Mutating a nanobody against a bacterial sigma factor

This site on a bacterial sigma factor poses a mixed chemical problem. Its helices expose valine, isoleucine and leucine side chains among arginines, lysines and a few acidic residues, so a binder has to cover a greasy surface without burying the neighbouring charges unpaired.

Target sequence: MPTLETNRAIDAVWRIESARLIAGLTRMVHDVGLAEELAQDALVAALEQWPASGVPRNPGAWLMTVAKRRVIDLLRRKERLDQKV

Starting nanobody (VHH): QVQLVESGGGLVQPGGSLRLSCAASGFIFSPIITGWYRQAPGKQRELVARFNILDIKEYADSVKGRFTISGDNAKNTVYLQMNSLKPEDTAVYYCNAKGVGRRSGVRVDDYWGQGTQVTVSS

Predicted structure:
Amino acid sequence: MPTLETNRAIDAVWRIESARLIAGLTRMVHDVGLAEELAQDALVAALEQWPASGVPRNPGAWLMTVAKRRVIDLLRRKERLDQKV
Amino acid sequence: QVQLVESGGGLVQPGGSLRLSCAASGFIFSPIITGWYRQAPGKQRELVARFNILDIKEYADSVKGRFTISGDNAKNTVYLQMNSLKPEDTAVYYCNAKGVGRRSGVRVDDYWGQGTQVTVSS
């Protein structure tokens, strides 16, 4: 169950980390729009998980790891679609 | 423009070792997935080993324990250490790097080297 404290912690982390996260992702995917979508996916994951697990010791690194996993999955999904007959 | 160049192939006896190298030249990009594939005559190209930007490594079952993939970001080079080679490892080995395309619609940019022959025979 999300709490006011957890939601405030997530908001604070996002205000601090989002620009750096998006900048790093943009260097990986060369598309600011996609980088913003990936960062948003990581934020959604934090909203779903941190209320139960607690805020990680390094929240920015956690968000980047989730975003990187999404990029890997996206490439694998797109590769399969591009290879369909 | 990215070019991938493999080296280190050759003829080796069963039980021997080889180390393949794949150097990226030209404009450097940040690949998301990098690895080695192989293709024997008359067979489909198959994954040998790859890793991703989270340093998660995958190996074909037939090479686990014998082959090790590694990278050196400073040299833009990926290696495949192949030990305990068997005749069934005979194939052309290809380096591959996958990234996100720079155009809308998110496409896989898929770069392949020209291959290096590995032959394991008496």

The structures and all effects on binding come from computational prediction, not measurement. Residues are numbered sequentially along each chain, not by an antibody scheme. Each variant is built on and compared with the reference, the best design so far, which at first is the starting nanobody.

1. I53E/L54H changes two CDR2 residues: Ile53 lies against target Lys68 and Ile72, and Leu54 against those two plus Thr65 and Arg69. The pair is predicted to diminish binding sharply. No reliable pose emerges. Polar groups probably make poor cover for target Ile72 and the hydrocarbon stems of its basic neighbours, though neither mutation can be blamed alone.

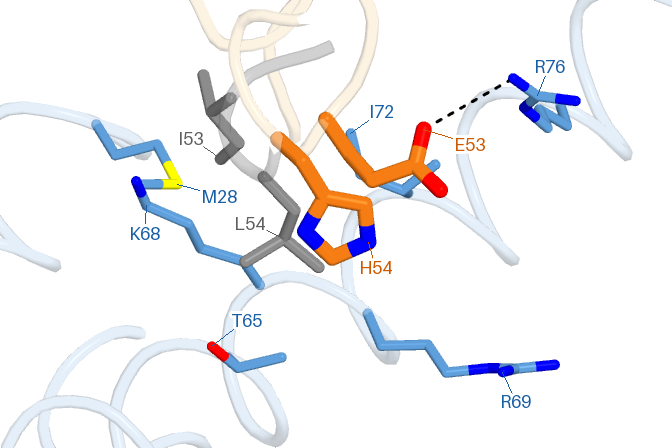
I53E/L54H near target Lys68, Arg69 and Ile72, with old side chains gray, new ones orange and target residues blue. Here and below, any dashes link polar atoms that lie close in one sampled model; the text goes by what most predictions agree on, which may be fewer bonds.

2. E58W replaces the CDR2 glutamate that forms a salt bridge with target Arg76. Predicted binding is greatly diminished, and the nanobody cannot be placed with confidence. The lost charge pair, the bulky indole or both could be responsible.

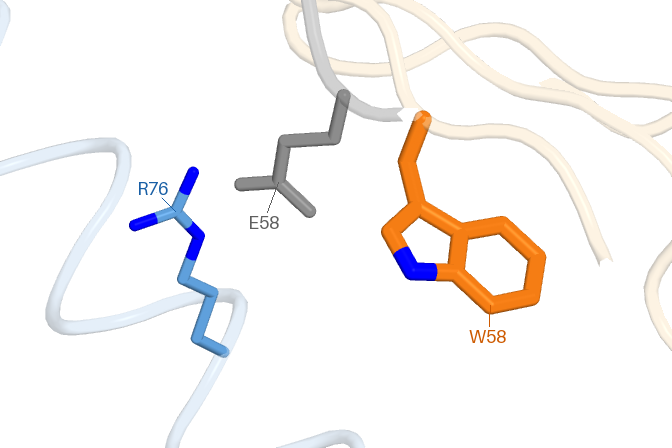
E58W beside target Arg76.

3. I32Y/G99I alters Ile32 in CDR1, which rests on target Val71, Ile72 and Leu75, and Gly99 in CDR3, which grazes Leu75. Together they are predicted to diminish binding severely. With no trustworthy complex to inspect, crowding over the hydrophobic patch is only a guess, and either enlargement could cause it.

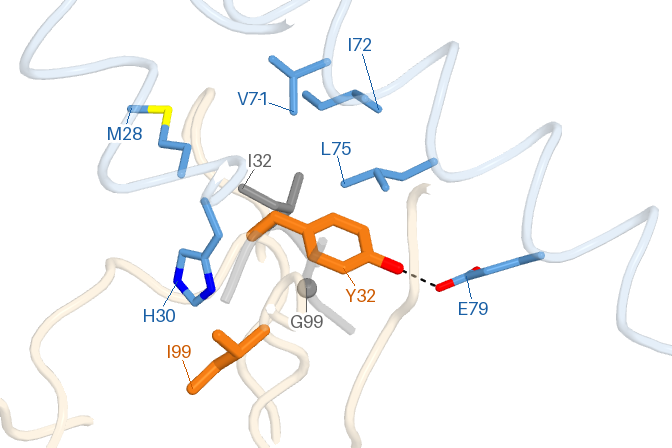
I32Y/G99I with target Val71, Ile72 and Leu75.

4. R102Q removes the charge from a CDR3 arginine that leans on target His30. Predicted binding is essentially unchanged, so the reference stays. The glutamine only brushes His30, while target Glu79 gains a salt bridge to binder Arg50 and loses contact with binder Val108. The arginine seems to contribute little.

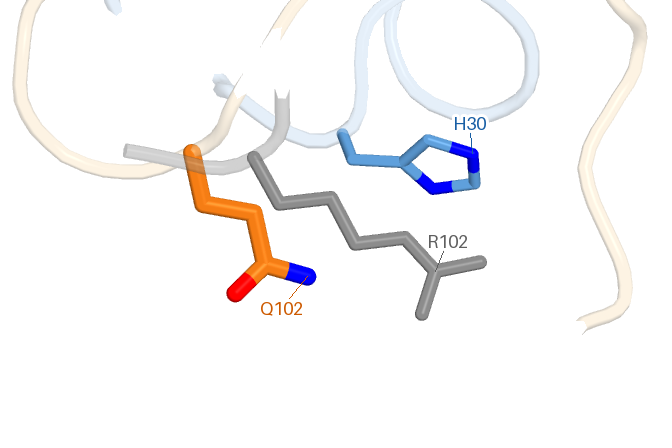
R102Q next to target His30.

5. I33Y enlarges a CDR1 residue that scarcely reaches target Ile72 and Arg76. It is predicted to boost binding greatly and becomes the reference. Tyr33 lies against target Ile72, Leu75 and Arg76 and hydrogen-bonds to the arginine, so a ring with a polar tip appears well suited to this border between greasy and charged surface. Elsewhere, binder Phe29 meets target Arg27 and His30, and binder Ser30 makes a backbone hydrogen bond with Arg27, although binder Val100 and Val106 give up some packing.

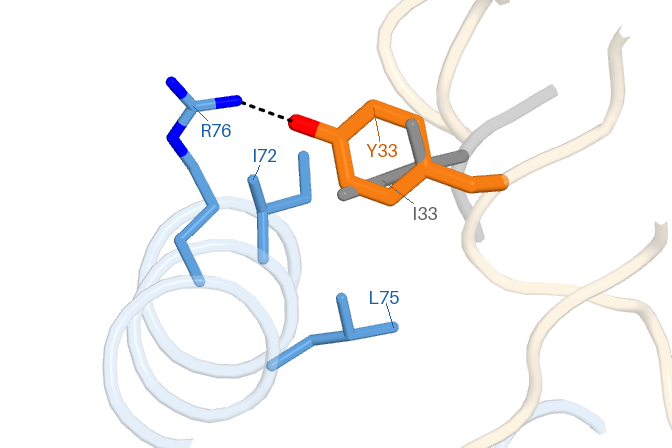
I33Y among target Ile72, Leu75 and Arg76.

6. I53R puts a positive charge where the binder's isoleucine contacts target Lys68 and Ile72. A large loss of binding is predicted. The nanobody docks differently, with Arg53 forming a salt bridge to target Glu37 and a hydrogen bond to target Gln40. The original site, hydrophobic and flanked by lysine, probably cannot accommodate arginine, and the new polar contacts do not compensate.

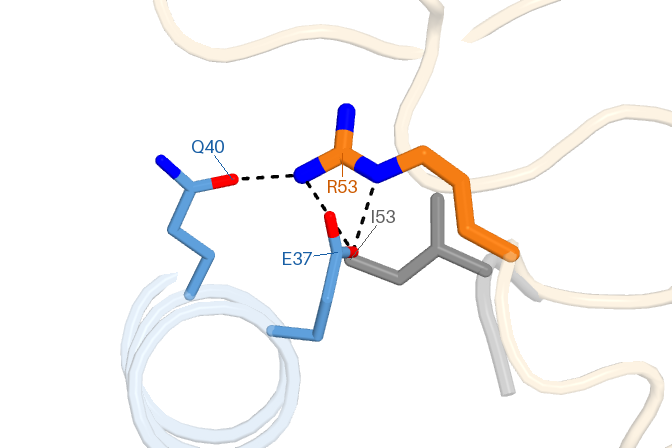
I53R with target Glu37 and Gln40, the old binder laid onto the new pose.

7. L54Y/D109Q changes Leu54, seated on target Lys68, Arg69 and Ile72, and CDR3 Asp109, which touches and hydrogen-bonds to target His30. The combination strongly diminishes predicted binding and leaves the pose uncertain. Tyrosine may be too large for the leucine's place, but its effect cannot be separated from losing the aspartate.

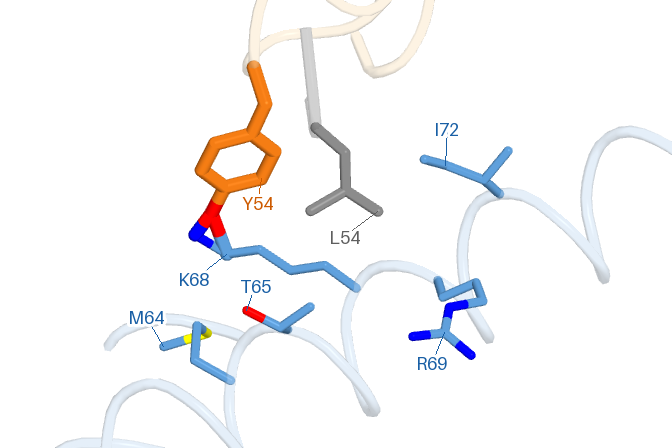
L54Y near target Lys68, Arg69 and Ile72.

8. R102T shortens binder Arg102, which in the current reference contacts target Asp31 and forms a salt bridge with target Glu37. Binding is predicted to hold steady, and the mutation is not kept. Thr102 touches and hydrogen-bonds to Asp31, binder Val106 regains target Lys78, and binder Phe29 leaves target Arg27. The salt bridge looks replaceable.

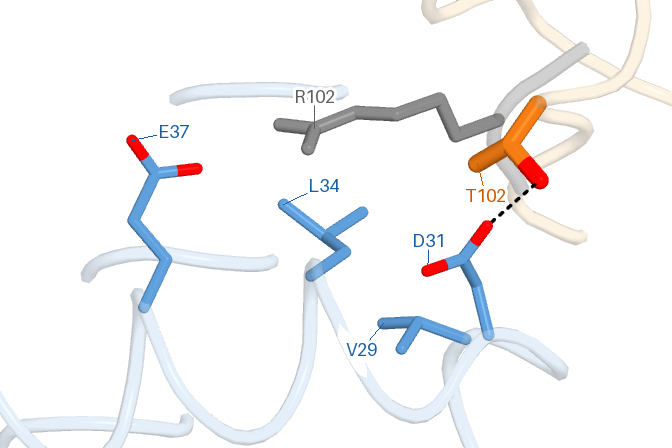
R102T with target Asp31, Leu34 and Glu37.

9. R102L puts a hydrophobic residue in place of the same arginine, the partner of target Asp31 and Glu37. This is predicted to diminish binding. Leu102 settles against target Asp31 and Leu34. Since threonine gives up the salt bridge without penalty, the likelier cost is a bulky nonpolar group beside the aspartate, offering it no hydrogen bond.

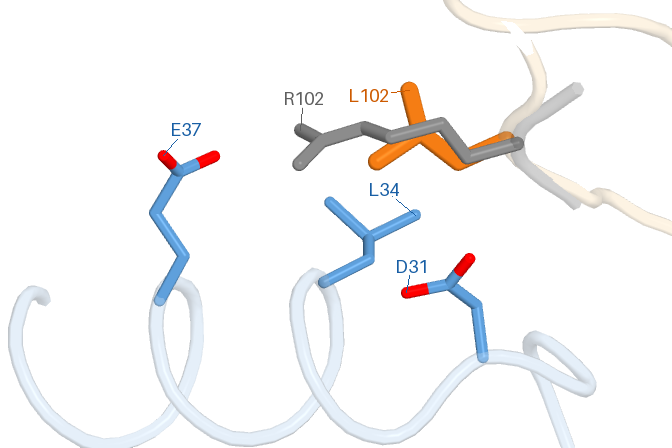
R102L with target Asp31, Leu34 and Glu37.

10. L54R/E58D charges the binder position covering target Lys68, Arg69 and Ile72 and shortens the acid paired with target Arg76. Modelled binding diminishes steeply, and no dependable pose remains. The new arginine may be repelled by the basic helix, and aspartate may fall short of Arg76; either could suffice.

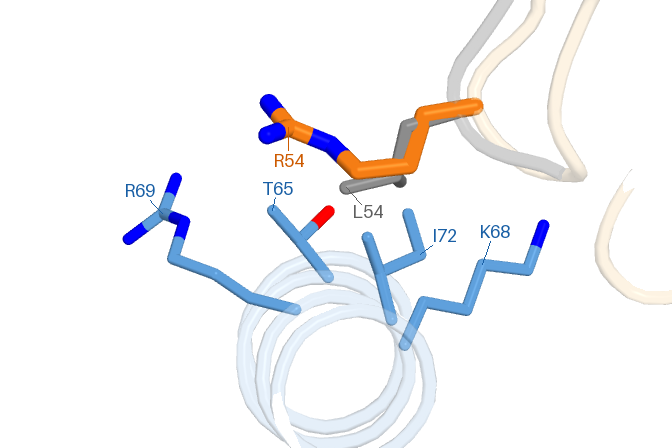
L54R near target Thr65, Lys68, Arg69 and Ile72.

11. V100L/R102A changes two CDR3 residues. Val100 touches target Leu75 and shares a backbone hydrogen bond with target His30, while Arg102 engages target Asp31 and Glu37. The pair is predicted to boost binding, and both are carried forward. Leu100 spans target Val29 and Leu75 without that hydrogen bond, Ala102 just grazes His30, and binder Val108 leaves Leu75. The leucine's longer hydrophobic reach is a plausible cause, but neither mutation is tested alone.

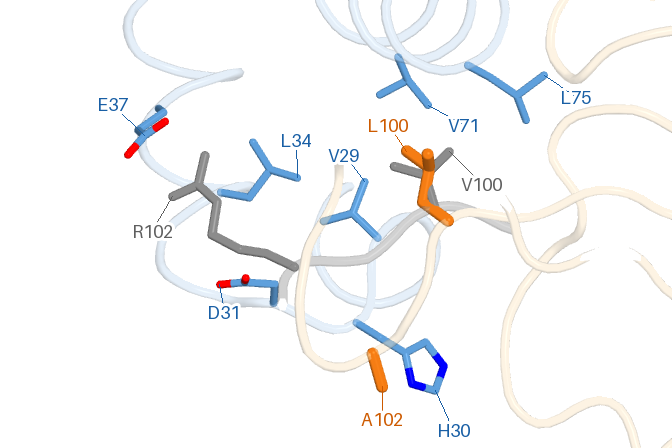
V100L/R102A with target Val29, His30, Asp31 and Leu75.

12. S30D adds an acid in CDR1, where the serine's backbone hydrogen-bonds to that of target Arg27. Predicted binding barely moves, and the reference keeps serine. Asp30 retains the backbone bond and adds packing and a salt bridge with Arg27. Such an ion pair may earn little more than it costs to strip water from the charges.

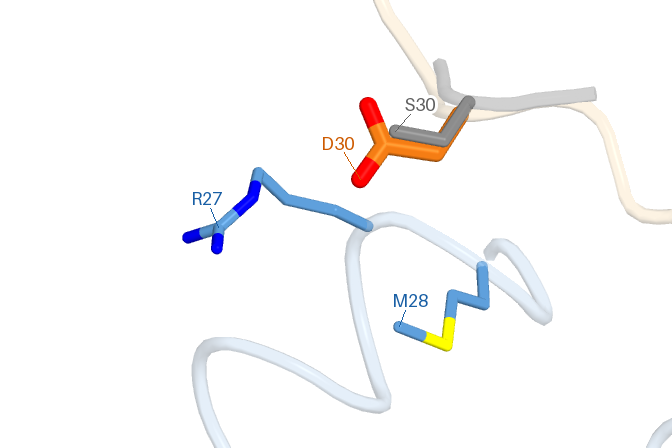
S30D beside target Arg27 and Met28.

13. L54I swaps in an isomer of the binder leucine, which now touches target Thr65, Lys68, Arg69 and Ile72. The exchange is predicted to diminish binding. Ile54 keeps the other contacts but misses Thr65. Size and hydrophobicity hardly differ, so shape probably matters, with branching next to the backbone fitting less well.

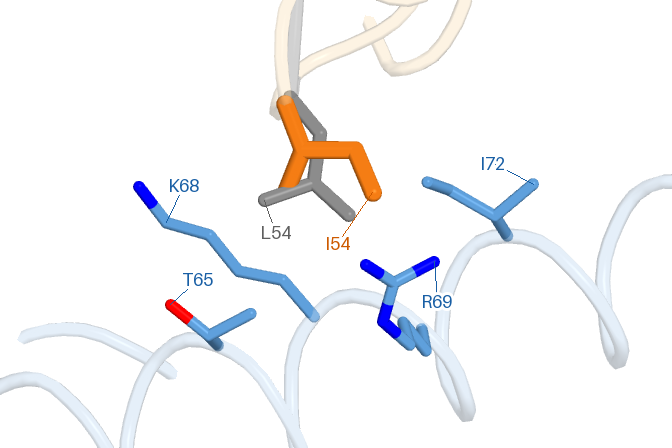
L54I with target Thr65, Lys68, Arg69 and Ile72.

14. G101D gives a side chain to a CDR3 glycine that lightly touches target Val29. A boost in binding is predicted, making this the new reference. Asp101 rests on target His30, as does binder Arg103; binder Ala102 gains a backbone hydrogen bond with Val29, and binder Val106 reaches target Leu74. These scattered gains suggest that replacing the flexible glycine settles the loop into a better-fitting shape.

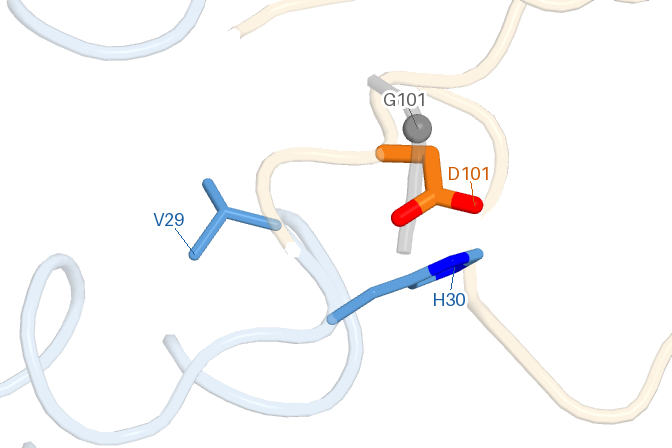
G101D next to target Val29 and His30.

15. V106Y places an aromatic ring where the CDR3 valine contacts target Leu74. Predicted binding diminishes. Tyr106 lies on target Leu34 instead, and binder Ala102 picks up target Asp31, but binder Leu100 loses target Val29. The larger residue seems to shift the loop away from its better packing.

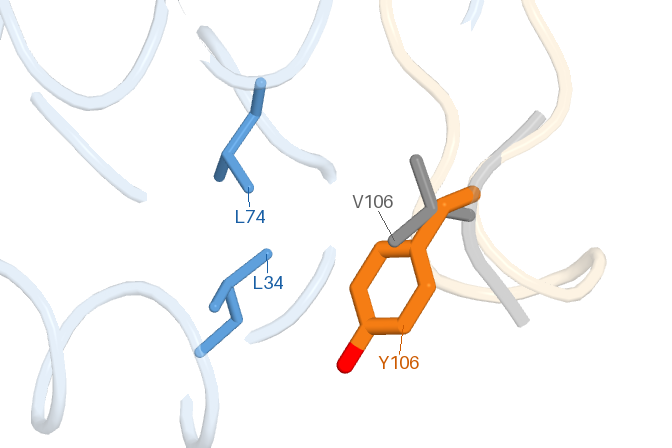
V106Y with target Leu34 and Leu74.

16. N52K lengthens and charges a CDR2 asparagine that sits against target Ile72. It is predicted to diminish binding drastically. No convincing pose is available to explain why, but lysine would plausibly be uncomfortable between that hydrophobic side chain and target Arg76.

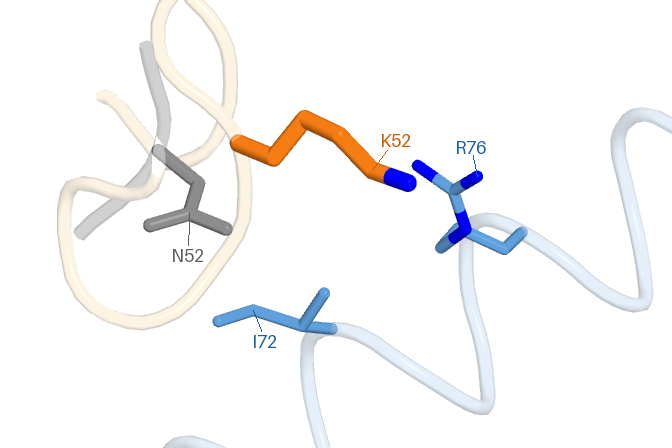
N52K near target Ile72 and Arg76, the variant laid onto the earlier design's pose.

17. F29L removes the CDR1 ring that lies against target Arg27 and His30. Binding is predicted to stay about the same, and the reference stands. Leu29 finds no stable partner, and the contacts of binder Ser30 with Arg27 and binder Asp101 with His30 also lapse, suggesting that these particular interactions carry little weight.

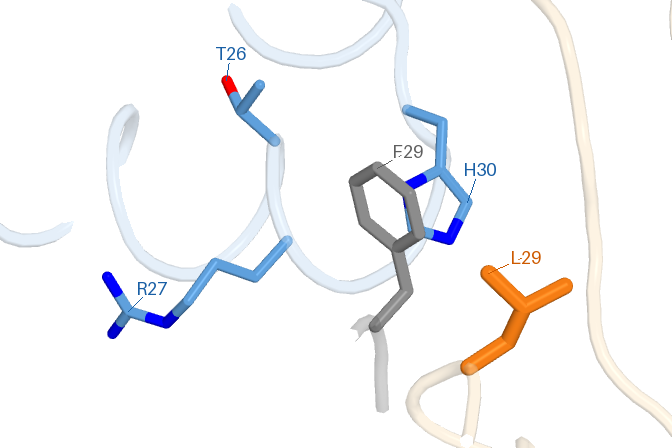
F29L near target Thr26, Arg27 and His30.

The best design is variant 14, which carries I33Y/V100L/G101D/R102A. Its interface is modelled with confidence, and it is predicted to bind far better than the starting nanobody.

Final sequence: QVQLVESGGGLVQPGGSLRLSCAASGFIFSPIYTGWYRQAPGKQRELVARFNILDIKEYADSVKGRFTISGDNAKNTVYLQMNSLKPEDTAVYYCNAKGLDARSGVRVDDYWGQGTQVTVSS

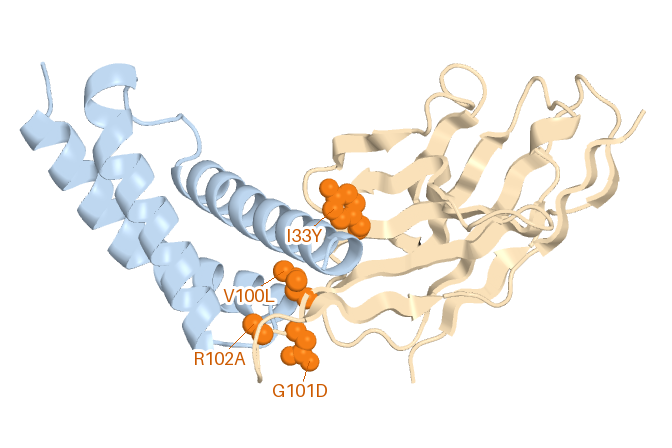
The final complex, with the target pale blue, the binder pale orange and the side chains of I33Y/V100L/G101D/R102A as orange spheres.

The predictions favor hydrophobic cover over target Val71, Ile72 and Leu75, with polar partners for the charges alongside. Binder Ile32, Ile53 and Leu54 supply that cover next to the small, neutral Asn52, and position 54 prefers leucine even to isoleucine. Binder Tyr33, the clearest single gain, extends the packing and hydrogen-bonds to target Arg76. The favored design also retains salt bridges from binder Glu58 to target Arg76 and from binder Lys98 to target Glu79, though the lysine is never varied.

In CDR3, the predictions favor leucine at 100 together with alanine at 102, aspartate over glycine at 101, and compact valine over tyrosine at 106. Binder positions 29 and 30 appear tolerant, and an extra salt bridge there brings no predicted benefit. The changes to avoid are positive charge at binder positions 52 and 53, tryptophan in place of Glu58, and leucine at 102. On the weaker evidence of paired mutations, the predictions also disfavor other polar or aromatic residues at 53 and 54, and added bulk at 32 and 99.